# Designing a minibinder against a toxin-antitoxin translational repressor

The target is the cytotoxic translational repressor of a toxin-antitoxin stability system.

Target sequence: MQFRLLLEPEAESTLNSLKELEPKKYKKVLKTLGLLESNPRHPGLNTHKYDDLTGPNKEIVFEAYVENRTPGAFRVFWYYGSKGVINVLAITPHP

Starting binder sequence: NETDFNILSYALNKSDPEDFLEIVLELKAVMIEDAEDLSIEDIEQLIKNMRESIEFVEKYSTASPESIEAFKRRMEGYIKRAEEILERKKRQ

Predicted starting complex, target first:
């Protein structure tokens, strides 16, 4: 099934900042979003449930990695929203 | 289903419709830049996604007709490039 991404305001703001300030990471985040849109179960995403967060209506939140699990690597937090839609909740560096 | 279409149309137009078209084009451009490194399956999926994006935008976008036509033209160019890569990989 094909999905469409809905970027929540925080995620959209981060993406805009990355475009201006860190264009190499921006391209990696866009590639992750493209894989997520194509197949959220794509093995390159290393997708797994993230139990410490829930969506605004208590949806299960998943975590996908932009880079290998290194300090400072960006992560994409997302959940299934409306049918055919993936909500991108946040794009954040790994602590 | 018509309900599914209504939900997808709402999601497409929730943000600025012109900015949404630009983000989709940038996303596909990044995927195309590295398409030689993608598997045959991933390229086939990319082509399918690009075709479905055209259909979705044509049916549901509230962007200007000029922007929709430019989106379609750019996306068709990306599809052509992806199809050329796919054909070469299948012959190897």
């Amino acid at each position: 099934m094909q999905f469409r991404l809905l970027l929540e305001p925080e995620a959209e703001s981060t993406l805009n900042s990355l475009k201006e300030l860190e264009p190499k990471k921006y391209k990696k985040v866009l590639k992750t979003l493209g894989l997520l849109e194509s197949n959220p179960r794509h093995p390159g995403l290393n997708t797994h449930k993230y139990d410490d967060l829930t969506g605004p209506n208590k949806e299960i939140v998943f975590e996908a990695y932009v880079e290998n699990r290194t300090p400072g690597a960006f992560r994409v937090f997302w959940y299934y929203g409306s049918k055919g839609v993936i909500n991108v909740l946040a794009i954040t560096p790994h602590p | 289903n018509e309900t599914d279409f209504n939900i997808l149309s709402y999601a497409l137009n929730k943000s600025d419709p012109e900015d949404f078209l630009e983000i989709v084009l940038e996303l596909k451009a990044v995927m195309i830049e590295d398409a030689e490194d993608l598997s045959i399956e991933d390229i086939e999926q990319l082509i399918k996604n690009m075709r479905e994006s055209i259909e979705f935008v044509e049916k549901y976008s509230t962007a200007s007709p000029e922007s929709i036509e430019a989106f379609k033209r750019r996306m068709e160019g990306y599809i052509k490039r992806a199809e050329e890569i796919l054909e070469r990989k299948k012959r190897q």

All structures and binding outcomes described here are predicted by computation, and none has been measured in a laboratory.

## Binder helices 2 and 3

Problem: In which direction does the binder substitution pair V30D+M31R push predicted binding?

Solution: Downward. In the starting design, these helix 2 residues lie against a target helix, V30 meeting target L30 and K31, and M31 covering target G34. The variant cannot be placed reliably on the target, so its contacts are unknown. Burying charges in a largely nonpolar patch is probably costly, though neither substitution can be blamed alone. The starting design remains the parent, the best design so far and the basis of the next trial.

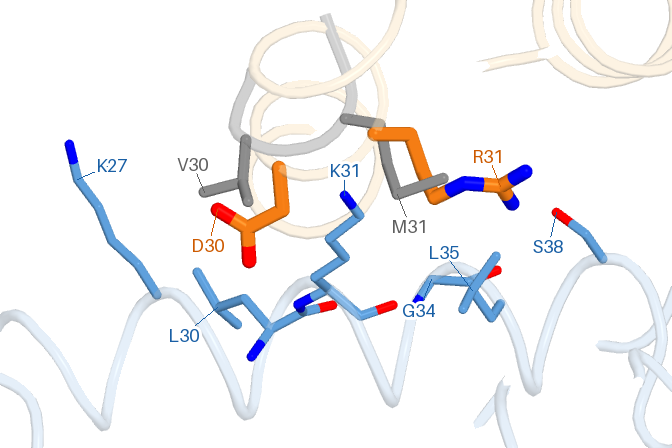
V30D+M31R is overlaid on the parent's pose near target L30, K31 and G34, with old side chains in gray, new ones in orange and target residues in blue. Throughout, dashed lines are the polar contacts of just the one model drawn; the text goes by what most predictions agree on, which may be fewer bonds.

Problem: Can you tell whether the D19M+F56R variant gains or loses predicted affinity for the target?

Solution: It is predicted to gain a great deal. Binder D19 in helix 2 has no lasting partner, whereas M19 rests against target K19, plausibly using the hydrocarbon part of the lysine. In helix 3, binder F56 only grazes target R4. R56 makes fuller contact but brings two positive charges together, which would normally be unfavorable.

The binder also shifts. Its S9 and L12 gain hydrogen bonds with target E12, while its I7, N49 and E52 lose their links to target S82, S38 and R4, respectively. Either substitution or the adjusted fit could account for the gain. Both substitutions pass into the new parent.

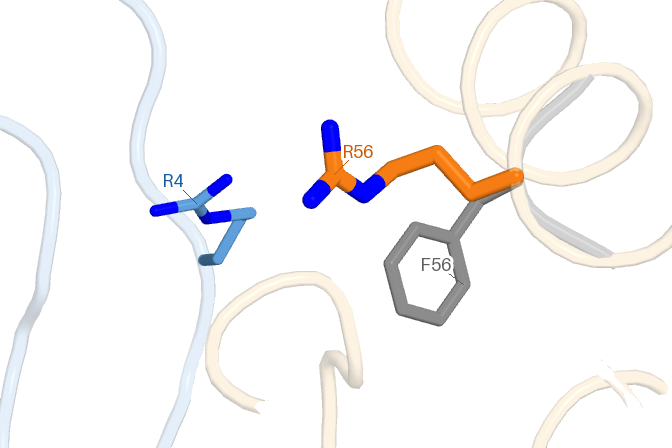
F56R is shown beside target R4, with the old binder overlaid on the new pose.

Problem: Is D34I expected to be affinity-enhancing or affinity-reducing?

Solution: It is expected to be enhancing. Binder D34 in helix 2 forms a salt bridge with target K31, while I34 nestles against both target K31 and L35. Covering this nonpolar surface seems worth more than the charge pair, even though binder V30 loses touch with target L30 and binder M31 with target K31. The parent now carries D19M+D34I+F56R.

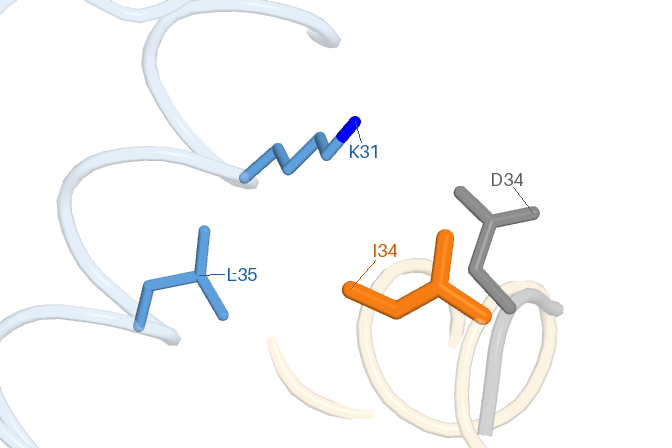
D34I is shown with target K31 and L35.

## The binder's loops and the middle of helix 2

Problem: What does D4W+V30D do to modelled binding?

Solution: It weakens modelled binding sharply. Binder D4, in the N-terminal loop, only brushes target R4, while W4 spreads over target R4, L5, L6 and V85. At binder position 30, nonpolar contact with target K31 gives way to a salt bridge with it and a backbone hydrogen bond to target H42. These contacts sound attractive, but they belong to a different pose. Both trials containing V30D fare badly, hinting that aspartate disturbs the original fit, although neither isolates it. The parent is kept.

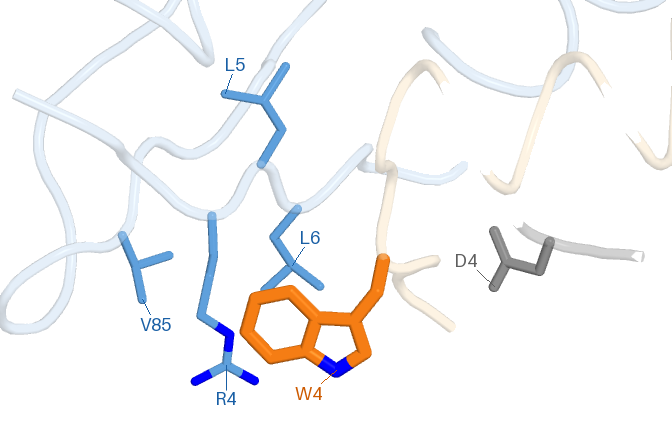
D4W is shown with target R4, L5, L6 and V85, with the old binder overlaid on the new pose.

Problem: Which way does F5L push predicted binding?

Solution: Nowhere much, and the parent stays. Phenylalanine and leucine at this binder loop position both just skim target R4 and L5, so the ring probably has little to contribute. Binder V30 regains contact with target L30 without evident benefit.

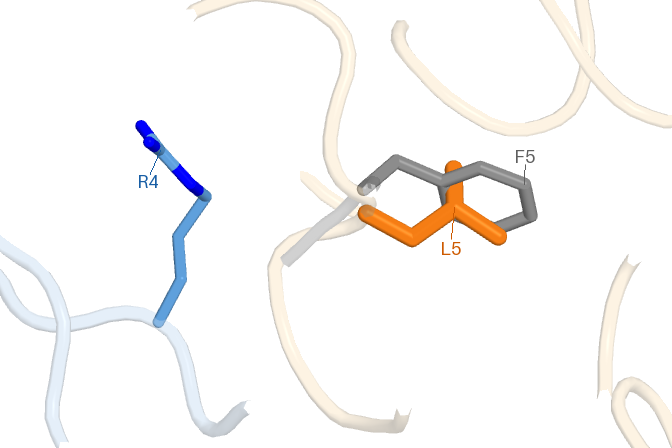
F5L is shown beside target R4.

Problem: Does the M31L+L38A variant gain or lose computed affinity?

Solution: It loses computed affinity heavily and is set aside. In the parent, binder M31 covers target G34 and L35, while binder L38, in the loop after helix 2, sits at the fringe of target L35 and H42. The variant has no dependable pose, so there are no new contacts to explain the loss. Leucine branches where methionine is slender, and alanine removes bulk that might support the binder's own fold. Either could matter.

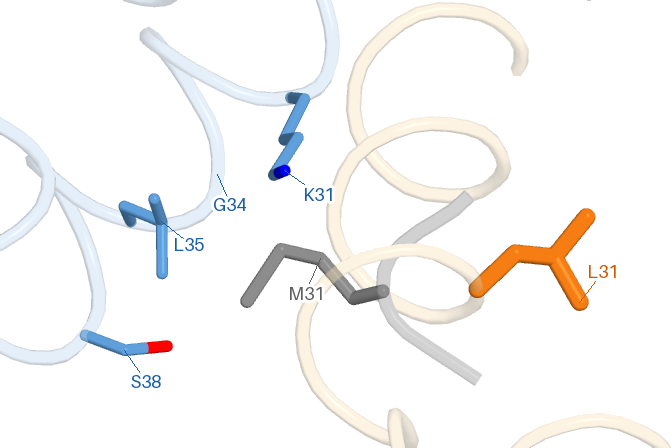
M31L is overlaid on the parent's pose near target K31, G34, L35 and S38.

Problem: Should we expect V30L+L38A to enhance or reduce affinity?

Solution: A large reduction is expected. Binder V30 leans on target K31 in the parent, but this variant also finds no reliable placement. Leucine may crowd a space suited to valine. However, L38A appears in both this trial and the previous one, so it could be responsible despite the marginal contact of binder L38. Neither substitution is retained.

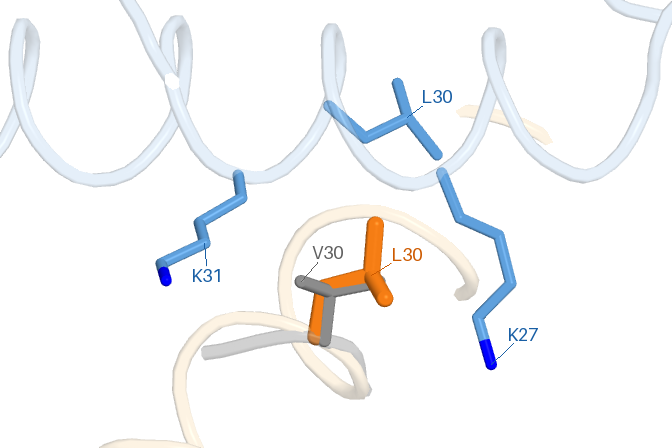
V30L is overlaid on the parent's pose near target K27, L30 and K31.

Problem: What is D4Y predicted to do to binding?

Solution: Nothing notable; predicted binding holds steady. Binder D4 hardly reaches target R4, and Y4 finds no consistent partner. An aromatic ring presumably adds little unless it settles onto a surface. The parent is unchanged.

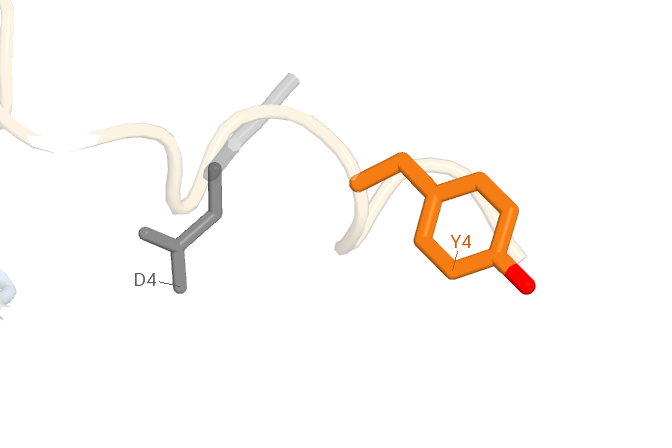
D4Y is shown with the old binder overlaid on the new pose, and no target residue is near enough to draw.

## Around target Q2, R4 and S38

Problem: In which direction does N6D+Q45F move computed binding?

Solution: Steeply downward. Binder N6 in the loop rests on target R4, and binder Q45 in helix 3 on target S38. Both replacements engage only faintly, D6 with target R4 and L5, and F45 with target M1 and S38. Despite its charge, D6 makes no salt bridge with the arginine. Binder N49 gains contact with target Q2, but binder D42 no longer lies snugly against target N39. A bulky nonpolar ring may suit this polar area poorly, though its effect cannot be separated from that of N6D. The parent stands.

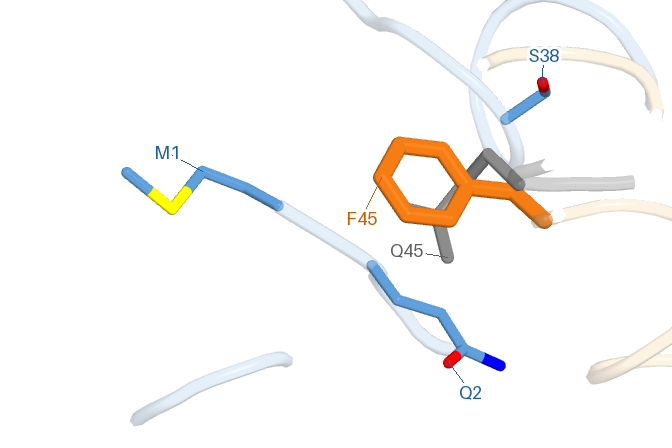
Q45F is shown with target M1, Q2 and S38.

Problem: Would you say the N6L variant gains or loses predicted affinity?

Solution: Neither; predicted affinity is about the same. Binder L6 gives up the asparagine's contact with target R4 and only grazes target L5. That contact therefore looks dispensable, and its loss alone is unlikely to explain the previous trial. The parent keeps N6.

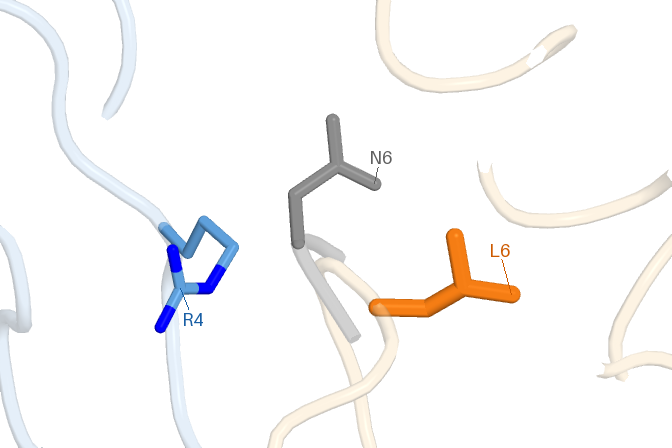
N6L is shown beside target R4.

Problem: Is M31H+Q45N expected to raise affinity or lower it?

Solution: It is expected to lower it greatly. Binder H31 stays over target G34 and hydrogen-bonds to its backbone, but lacks methionine's contact with target L35. Binder position 45 leaves target S38 to hydrogen-bond with target Q2. The pose shifts: binder I7 moves from target E37 to R4, binder I23 leaves target K19, and binder D42 loses its hydrogen bond to target N39. The new polar contacts apparently cannot make up for the disturbed fit, whichever substitution causes it. Both are dropped.

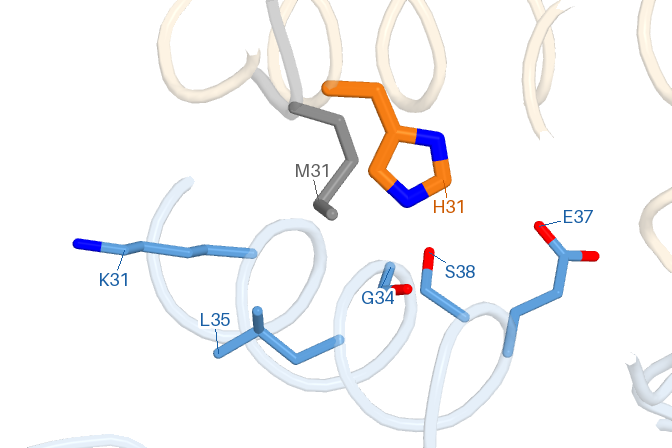
M31H is shown with target K31, G34, L35, E37 and S38.

Problem: What does Q45H do to computed binding?

Solution: Very little; computed binding stays level. Binder H45 keeps glutamine's contact with target S38, reaches target M1 and Q2, and hydrogen-bonds to the backbones of target M1 and S38. Nearby, binder N49 trades its hydrogen bond with target Q2 for one with the backbone of target E37. The added contacts bring no clear advantage, perhaps because they replace equally good bonds to water. The parent keeps Q45.

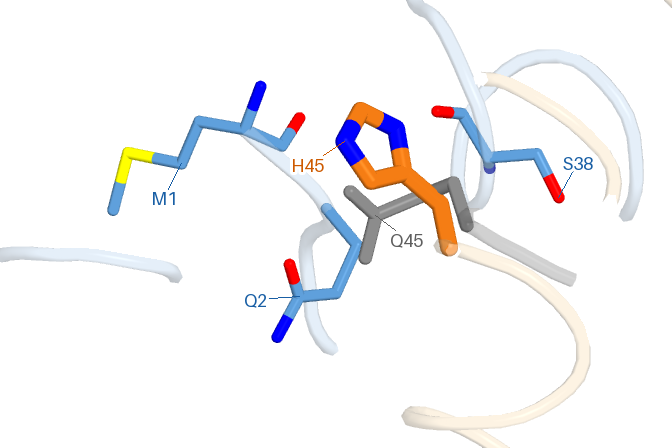
Q45H is shown with target M1, Q2 and S38.

## Along the target's helices

Problem: Where does S9Y send predicted binding?

Solution: Downward. Binder S9, in the N-terminal loop, sits against target E12 and hydrogen-bonds to it. Y9 loses both interactions and merely skirts target R4, L5 and L6, while binder I7 parts from target E37. Tyrosine also has a hydroxyl, but probably holds it too far from the backbone to do serine's job. S9 stays in the parent.

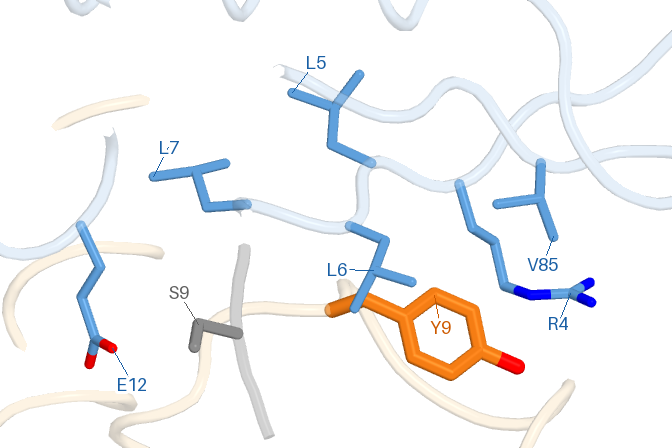
S9Y is shown with target R4, L5, L6, L7, E12 and V85.

Problem: Does the L12N+I23W variant gain or lose modelled affinity for the target?

Solution: It loses modelled affinity. Binder L12 in helix 1 makes a backbone hydrogen bond to target E12, whereas N12 has only glancing contact with target L6, L7 and E12. In helix 2, binder I23 meets target K19, while W23 meets target L7 and L15. Binder L8 loses its packing with target L7, and binder S9 its hydrogen bond to target E12. Tryptophan may compete with the loop for space, but L12N could also loosen it. The parent is retained.

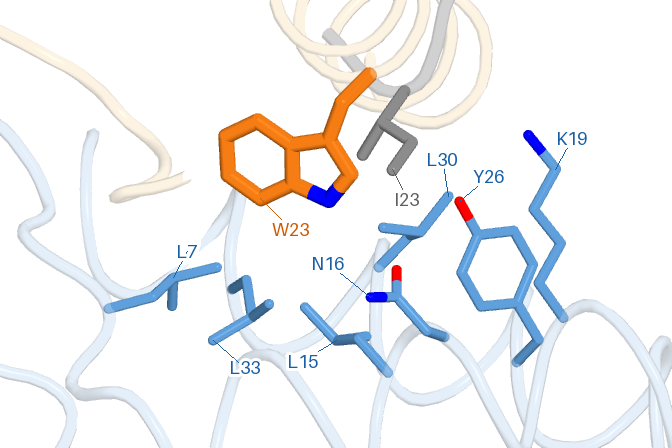
I23W is shown among target residues including L7, L15 and K19.

Problem: Is I34M+D42N expected to be affinity-enhancing or affinity-reducing?

Solution: It is expected to be strongly reducing. Binder M34 covers target K31 and L35, as I34 does. In helix 3, however, binder D42 hydrogen-bonds to target N39, and N42 loses that partner and scarcely reaches target S38. The pose shifts, moving binder L8 from target L7 to P9 and breaking the bond between binder S9 and target E12. The local contacts cast suspicion on D42N, since asparagine is a weaker hydrogen-bond acceptor than aspartate, but I34M is not cleared. Neither is carried forward.

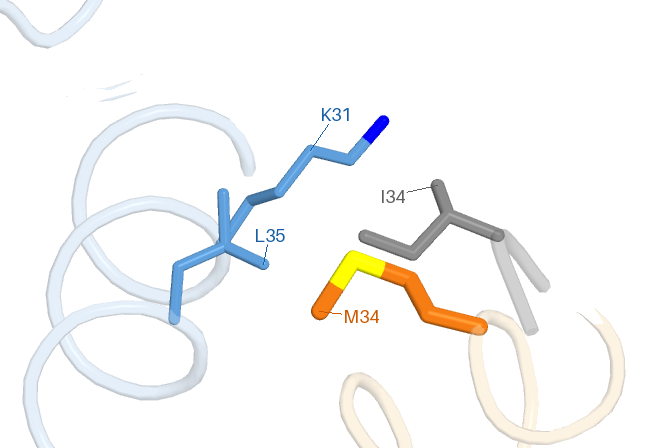
I34M is shown with target K31 and L35.

Problem: What does M31L alone do to predicted binding?

Solution: It weakens predicted binding severely, so the parent stays. Binder L31 touches target G34 and L35 just as M31 does. Elsewhere, binder Q45 and N49 gain contact with target Q2 and binder I7 leaves target E37, changes that do not explain so large a loss. Shape is a plausible cause: glycine leaves a shallow hollow on a helix, which flexible methionine may fill better than branched leucine. M31L could thus account for the earlier M31L+L38A result by itself.

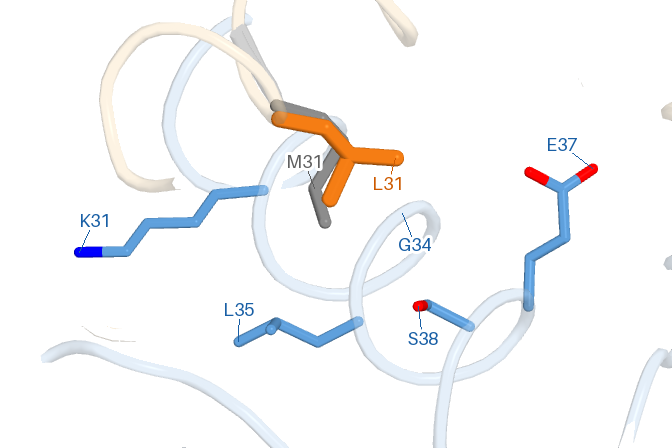
M31L is shown with target K31, G34, L35, E37 and S38.

## The whole interface

The best design of the series carries D19M+D34I+F56R. It ranks far above the start in predicted binding, and its interface is modelled with confidence.

Final binder sequence: NETDFNILSYALNKSDPEMFLEIVLELKAVMIEIAEDLSIEDIEQLIKNMRESIERVEKYSTASPESIEAFKRRMEGYIKRAEEILERKKRQ

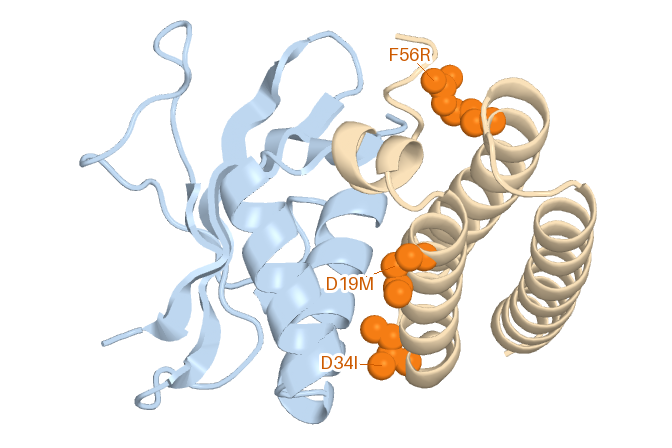
The final complex is shown with the target in pale blue, the binder in pale orange and the side chains of D19M+D34I+F56R as orange spheres.

The predictions favor a nonpolar face on binder helix 2, with L27, V30, M31 and I34 covering the target helix from L30 to L35. The clearest evidence is at binder position 31, where methionine far outranks leucine, and position 34, where isoleucine outranks a salt-bridging aspartate. Complementary charges border this face: binder E26, K28 and E33 pair with target K19, E37 and K27, respectively, although no trial varies them. Binder M19 and R56 are favored together, with their separate contributions unresolved.

Beyond helix 2, the predictions favor a small hydrogen-bond donor at binder position 9 facing target E12 and, less certainly, aspartate at binder position 42 facing target N39. Binder positions 4, 5, 6 and 45 tolerate the single substitutions tried but gain nothing from them. The models argue against leucine at binder position 31 and tyrosine at 9. On the weaker evidence of paired substitutions, they also discourage charged or polar residues at binder positions 30 and 31, extra bulk at 23 or 30, and trimming L38, even where a variant offers new contacts.